# A nanobody against a Streptomyces carrier domain-containing protein

Our target is a carrier domain-containing protein from Streptomyces, possibly just one domain of it.

Target sequence: MAAQPFEKLDKEELRRTLADVIDVDATEIEEATDFVEELQVDSLLLLELVVVLEKKYQVKFTEQEMRTARTFSQARALLERKLAVSA

The site is largely helical. It offers nonpolar Val21, Leu44, Leu45, Leu47, Val50, Val51 and Met66 alongside charged Glu48, Glu54, Lys55 and Glu63, while loops contribute Asp42, Lys60, Phe61 and Thr62.

The binder is a 122-residue nanobody that starts as: EVQVVESGGGLVQPGGSLRLSCAASGFTFSIRVLVMGWYRQAPGNQHERVAIIGDDGRTRYPDSVKGRFTISRDNAKNTGYLQMNSLKSEDTAVYYCATHSLLDDGVFETYWGQGTQVTVSS

A model of the two together, with the target as the first chain:
């Protein structure tokens, strides 16, 4: 069973992945939750999030994208754009 | 062109120490190494972050190694180190070095080594 190139991003799997890296309960990550201001994610941890997501979803991010995608909804939208181009 | 090579793995008794090295080479002037990290994988497990260090020296460790492992880096040589003390059998794994770099065009690149085996056994 090979992964489908058009498979939609699983929102709850992404939430769990981010929660695991940040070390918080997944319920603390809501659509507008700001990773830096509300969850105290520093620049080192933000870069680790980038590394984990690039490996898991086989995509690439830029520094500008990392700086601007501060909420779950922004991170999800960014990843969806990346997956659509990769497909 | 860009290469990341781990060294220093081996067999050690419980309570022993090992020092891993991560040599990164082949970088052009347009590549800045922001974070160096060590990850490990034991058979049947997923990769576990062991330590990361930023170019400003800030570090993060999981509870499983905190107080026993120390990451450091030499920015001039693009070399990272992992000092592993008070080793336990559960530390047995293949250890991977990764560099998380920023290129001139604002894109991140992650360069992984091929791994070095650490075995802790009596």
């Amino acid at each position: 069973m090979a992964a489908q190139p058009f498979e939609k991003l699983d929102k709850e799997e992404l939430r769990r992945t981010l929660a695991d890296v940040i070390d918080v309960d997944a319920t603390e990550i809501e659509e507008a939750t700001d990773f830096v201001e509300e969850l105290q994610v520093d620049s080192l941890l933000l870069l680790e999030l980038v590394v984990v997501l690039e490996k898991k979803y086989q995509v690439k991010f830029t520094e500008q994208e990392m700086r601007t995608a501060r909420t779950f909804s922004q991170a999800r939208a960014l990843l969806e754009r990346k997956l659509a181009v990769s497909a | 062109e860009v290469q990341v090579v781990e060294s220093g793995g081996g067999l050690v008794q419980p309570g022993g120490s090992l020092r891993l090295s991560c040599a990164a080479s082949g970088f052009t002037f347009s590549i800045r190494v922001l974070v160096m990290g060590w990850y490990r994988q034991a058979p049947g497990n997923q990769h576990e972050r062991v330590a990361i260090i930023g170019d400003d020296g800030r570090t993060r460790y999981p509870d499983s190694v905190k107080g026993r492992f120390t990451i450091s880096r030499d920015n001039a040589k693009n070399t990272g180190y992992l000092q592993m003390n008070s080793l336990k059998s559960e530390d047995t794994a293949v250890y991977y070095c990764a560099t998380h770099s920023l290129l001139d065009d604002g894109v991140f690149e992650t360069y992984w080594g091929q791994g070095t085996q650490v075995t802790v056994s009596s």

Numbering runs sequentially along each chain and follows no antibody scheme. Every structure and binding effect here is a computed prediction, not an experimental finding. Each mutant is compared with the baseline, the best design so far. We begin from the starting nanobody, which has no reliable predicted placement on the target.

## The CDR loops

Q: After the V35G/R60Y/V107L mutations, does predicted binding go down?

A: No, it is predicted to go up, and this mutant becomes the baseline. A defined pose appears. In CDR2, Tyr60 hydrogen-bonds to target Asp42 and rests against both it and Leu44. In CDR3, Leu107 meets target Thr62, while Gly35 in CDR1 only grazes target Leu47. Tyrosine's ring and hydroxyl plausibly suit a leucine beside an acid, but we cannot credit any one mutation.

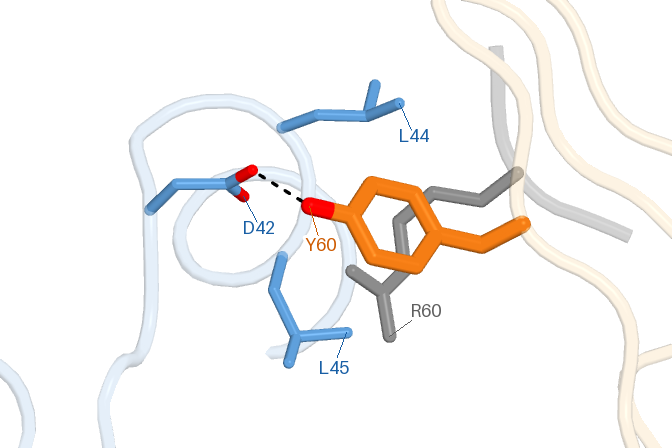
R60Y near target Asp42, Leu44 and Leu45, with the old side chain gray, the new one orange and target residues blue. Here and below, any dashes link polar atoms that lie close in one sampled model; a bond that most other predictions lack is treated as absent in the text.

Q: What is the impact of R58Q/Y60R/L107D on binding strength?

A: Predicted strength is about the same, so the baseline stays. Gln58 gives up arginine's salt bridge to target Asp42 and leans on Leu44. Arg60 also leaves target Asp42, but lies along Leu44 and Leu45 and pairs with Glu48. Asp107 makes little contact, and framework Tyr39 and Arg49 lose hydrogen bonds to the target. The new salt bridge may offset these losses.

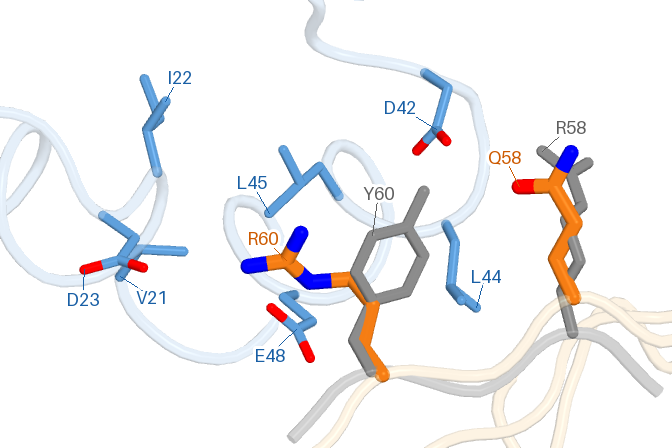
Y60R and R58Q, with target residues including Asp42, Leu44, Leu45 and Glu48.

Q: Good or bad for binding: L34F/I52N/I53E?

A: Bad, by prediction. Phe34 meets target Leu47 as leucine does, and binder position 53 remains marginal. Ile52, however, sits against target Leu44 and Glu48, whereas Asn52 merely brushes Leu44. The binder's His100 also loses target Val51, and its Arg49 loses a hydrogen bond. Reduced nonpolar packing at 52 is a plausible cause, though it is not isolated here.

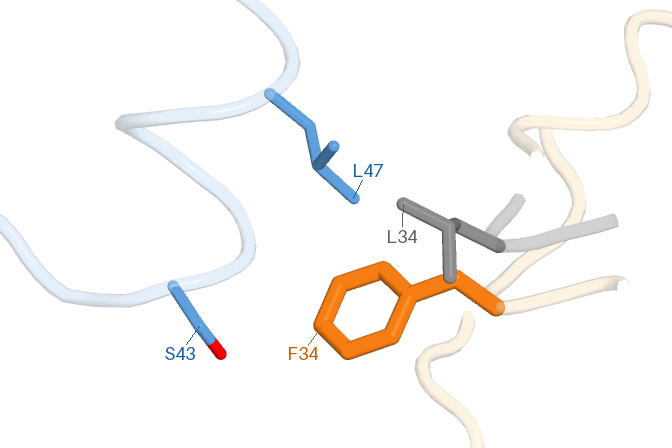
L34F beside target Ser43 and Leu47.

Q: Does binding fall after L34M/R58E/F108S?

A: Yes, predicted binding falls sharply, and no dependable pose remains. In the baseline, Leu34 touches target Leu47, Arg58 pairs with target Asp42, and Phe108 lies against target Leu47, Val50, Thr62 and Glu63. Glutamate could repel that aspartate, and serine removes a broad aromatic surface. Either might matter, as might the methionine.

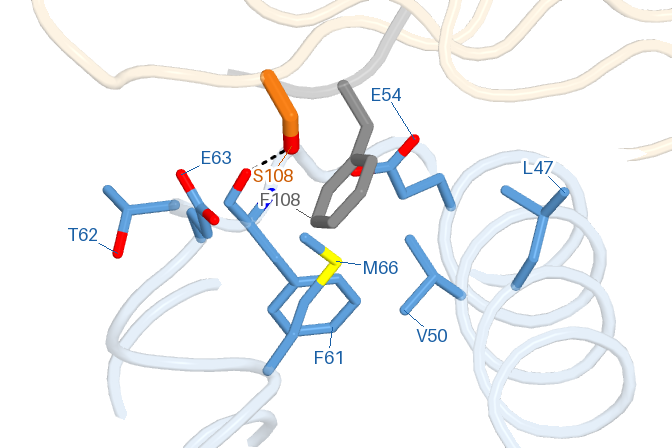
F108S among target residues including Leu47, Val50, Thr62 and Glu63.

Q: How does F108Y affect binding strength?

A: Predicted strength increases, and the mutation is carried forward. Tyr108 keeps phenylalanine's contacts, including the backbone hydrogen bond to target Lys60. It adds packing against target Phe61 and Met66, plus a backbone-to-backbone hydrogen bond with Phe61. That bond does not involve the new hydroxyl, which suggests that tyrosine seats this stretch of CDR3 more closely.

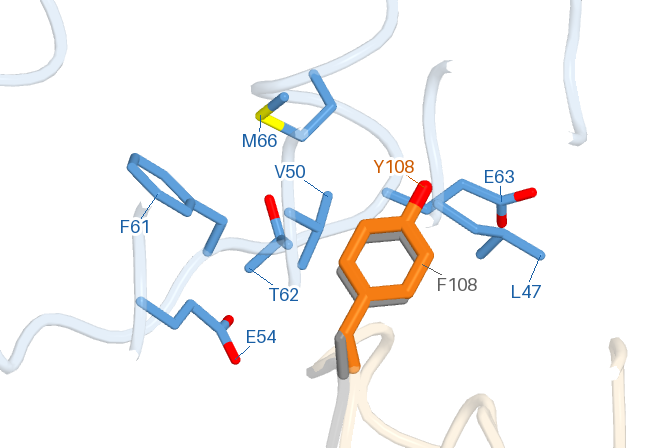
F108Y among target residues including Leu47, Val50, Phe61 and Met66.

## Around target Leu44

Q: Is Y60E good or bad for binding?

A: Very bad in the prediction, with no credible pose. In the current baseline Tyr60 only skims target Leu44, so lost contacts hardly explain the drop. More likely, a negative charge is unwelcome near target Asp42.

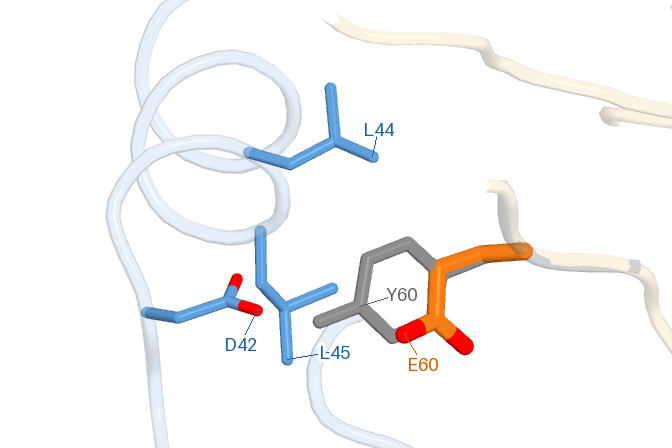
Y60E laid onto the baseline pose, near target Asp42, Leu44 and Leu45.

Q: After I52H, does binding go down?

A: Yes, modelled binding drops steeply, and the nanobody can no longer be placed reliably. Ile52 supplies a branched hydrocarbon surface to target Leu44 and Glu48. Histidine's flat, more polar ring probably fits that space poorly.

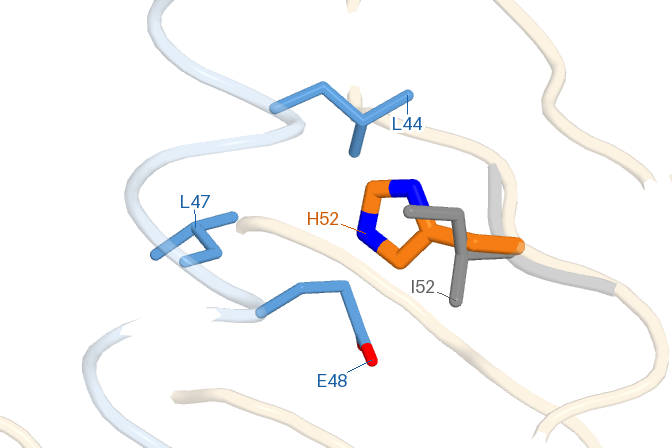
I52H laid onto the baseline pose, near target Leu44, Leu47 and Glu48.

Q: What does I52K do to binding strength?

A: Predicted strength decreases greatly, again without a settled pose. You might expect lysine to pair with target Glu48, but isoleucine's contact there is one of packing. A nearby acid apparently does not make this a place for a long, charged side chain.

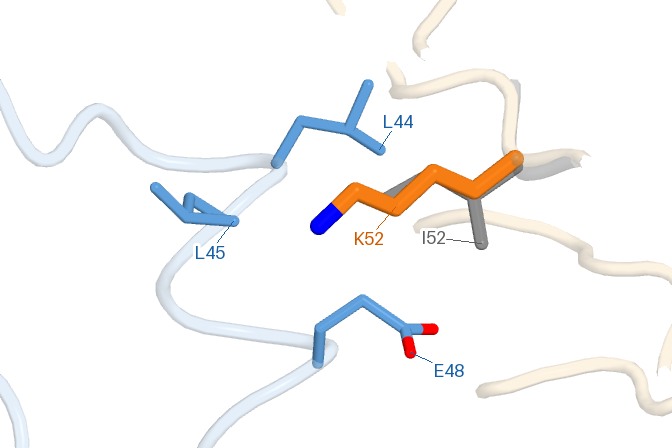
I52K laid onto the baseline pose, near target Leu44, Leu45 and Glu48.

## The target helix and its flanking loops

Q: Good or bad for binding: L34M/R58P/E109Y?

A: Very bad, as computed, and the pose becomes uncertain. The mutations remove the charges that link Arg58 to target Asp42 and Glu109 to target Lys60. Proline may also distort CDR2, and Met34 alters a contact with target Leu47. We cannot separate these effects.

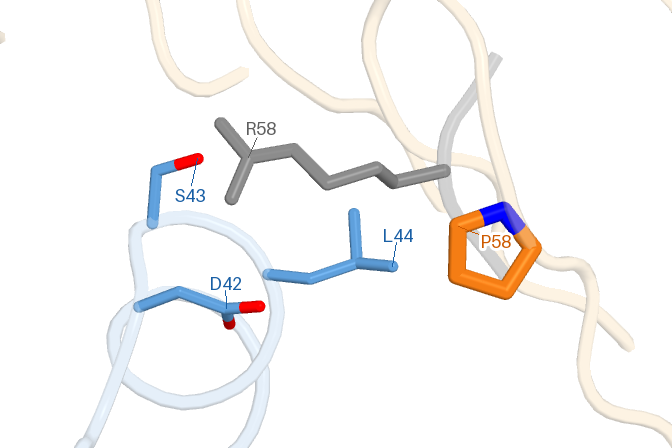
R58P beside target Asp42, Ser43 and Leu44.

Q: Does H100F lower binding?

A: No, predicted binding rises greatly, and this is the new baseline. His100 touches target Val51, while Phe100 spans both Val51 and Leu47. A nonpolar ring seems a better partner for this greasy helix face. Contacts appear elsewhere too: binder His47, Arg58 and Tyr60 now reach target Lys55, Leu44 and Leu45, respectively.

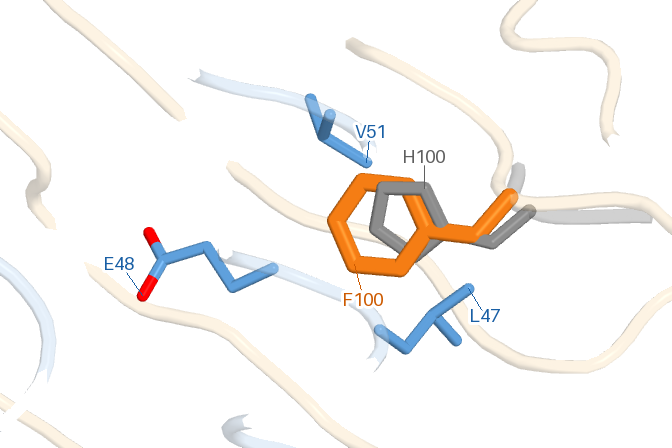
H100F beside target Leu47, Glu48 and Val51.

Q: What impact does R32K/R58N/F100Y have on binding strength?

A: Predicted strength decreases a great deal. Lys32 loses arginine's faint touch on target Glu63, and Asn58 gives up the salt bridge to target Asp42. Tyr100 still covers target Leu47 and Val51, but Tyr108 loses its backbone hydrogen bond to target Lys60. The missing charge pair or a hydroxyl on a nonpolar patch could contribute, though neither is tested alone.

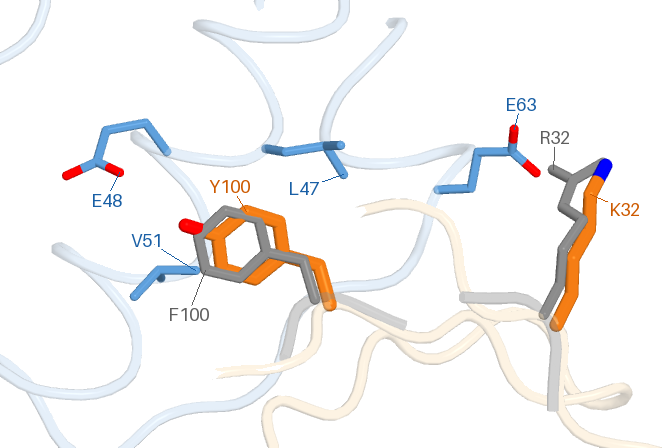
F100Y and R32K, with target Leu47, Glu48, Val51 and Glu63.

Q: Does Y60W help or hurt binding?

A: It is predicted to hurt badly. In this baseline, Tyr60 hydrogen-bonds to target Asp42 and nestles against it, Leu44 and Leu45. Trp60 retains only a glancing contact with that Leu44, and binder Arg58 and Trp112 also lose packing. The larger ring probably cannot reproduce tyrosine's fit.

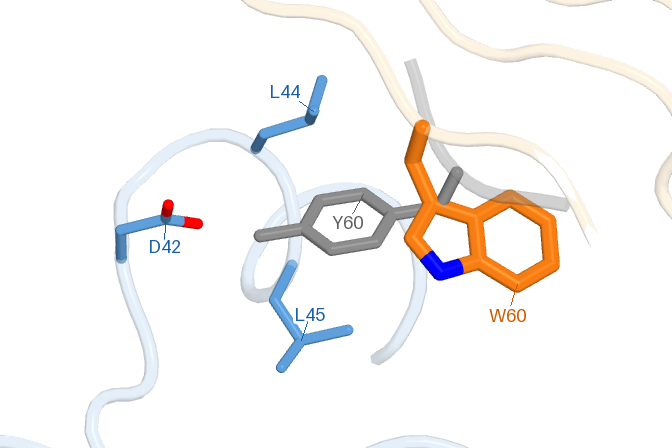
Y60W beside target Asp42, Leu44 and Leu45.

Q: After Y60L/F100G/Y108Q, does binding go down?

A: Yes, far down in the prediction, leaving no trustworthy pose. The binder loses the ring at 60 that meets target Asp42, Leu44 and Leu45, the ring at 100 over target Leu47 and Val51, and the ring at 108 between the target's helix and loop. Together they appear important, but their individual shares remain unknown.

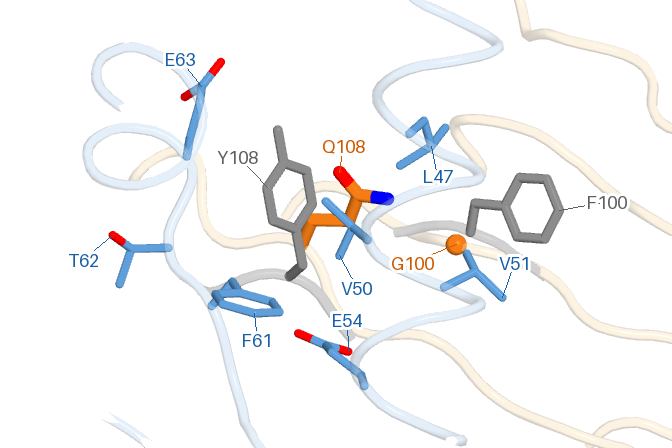
Y108Q and F100G laid onto the baseline pose, with target residues including Leu47, Val50, Val51 and Phe61.

Q: How does binding strength respond to L107T?

A: It is predicted to decrease. Leu107 now rests on target Lys60, whereas Thr107 only brushes target Phe61 and Thr62. Binder Arg58 and Trp112 also lose their respective contacts with target Leu44 and Lys55. Leucine may be better at reaching the hydrocarbon stem of lysine.

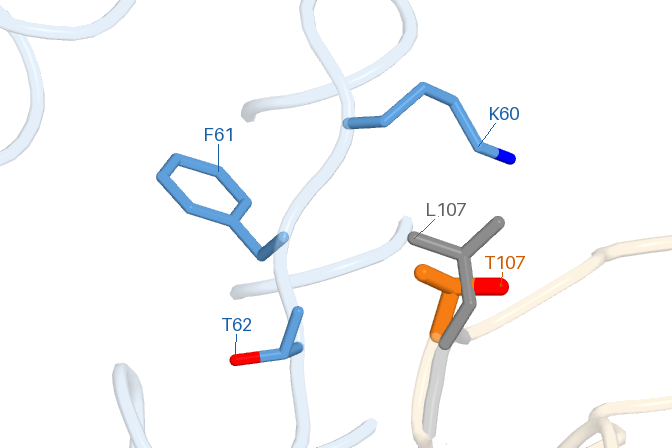
L107T beside target Lys60, Phe61 and Thr62.

Q: Good or bad for binding: R58K/L107Q/T110I?

A: Very bad, according to the model. Lys58 preserves the salt bridge to target Asp42 but lacks arginine's packing on Asp42 and Leu44. Gln107 scarcely engages the target loop, while Ile110 meets target Val51 as threonine does. Framework His47 and Trp112 both lose target Lys55. Keeping the charge pair is not enough here, perhaps because packing thins in several places.

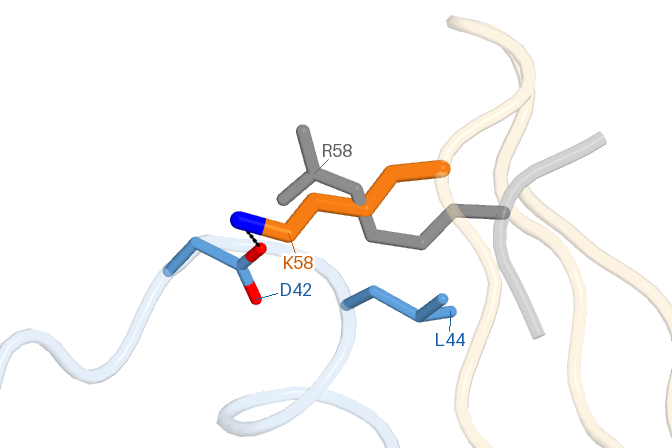
R58K beside target Asp42 and Leu44.

Q: Does binding weaken after I52V?

A: Yes, predicted binding weakens greatly, and the baseline stands. Valine is just one carbon smaller, yet it keeps only target Leu44 and lets go of Glu48. Binder Arg58, Tyr60 and Trp112 lose packing too. Isoleucine's reach may help position the surrounding interface.

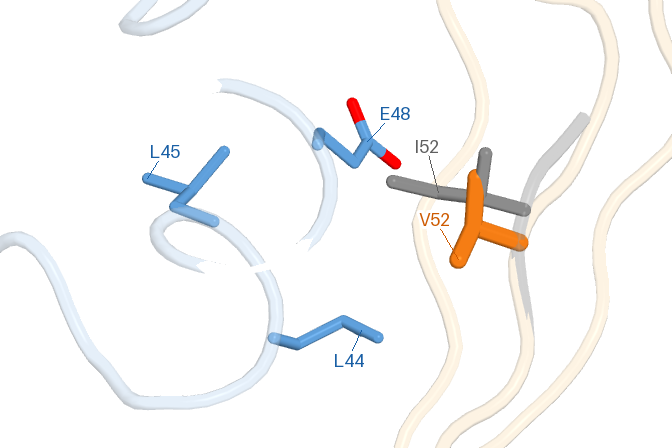
I52V beside target Leu44, Leu45 and Glu48.

## The whole interface

The best design carries V35G/R60Y/H100F/V107L/F108Y. It is predicted to bind far better than the start, with a confidently modelled interface.

Final sequence: EVQVVESGGGLVQPGGSLRLSCAASGFTFSIRVLGMGWYRQAPGNQHERVAIIGDDGRTYYPDSVKGRFTISRDNAKNTGYLQMNSLKSEDTAVYYCATFSLLDDGLYETYWGQGTQVTVSS

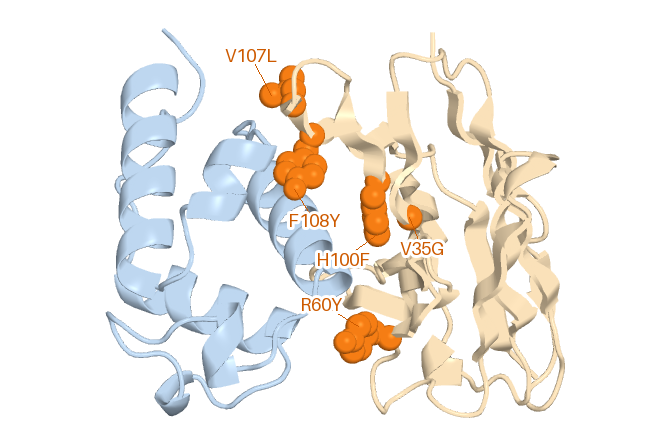
The final complex, with the target pale blue, the binder pale orange and side chains that differ from the start as orange spheres.

So what does this target want from a binder? The predictions favor aromatic cover for its nonpolar helix face, and single mutations support both Phe100, over target Leu47 and Val51, and Tyr108, reaching from target Leu47 and Val50 to Phe61 and Met66. Backbone hydrogen bonds from binder Gly106 and Tyr108 tie CDR3 to the target's Lys60 to Glu63 stretch. At binder position 107, leucine is preferred over threonine.

In CDR2, the predictions favor Ile52 for its nonpolar shape and reach, with Arg58 and Tyr60 offering both packing and polar bonds around target Asp42 and Leu44. That pair is not the only option, since Gln58 with Arg60 and Asp107 holds level on an earlier baseline. The final model also pairs binder Glu109 with target Lys60, and framework Tyr39 and Arg49 with target Glu48, though no single mutation tests these contacts.

The predictions disfavor histidine, lysine or even valine at binder position 52, glutamate or tryptophan at 60, and combinations that strip away the aromatic rings. Across these mutants, a close fit appears to matter more than chemical resemblance.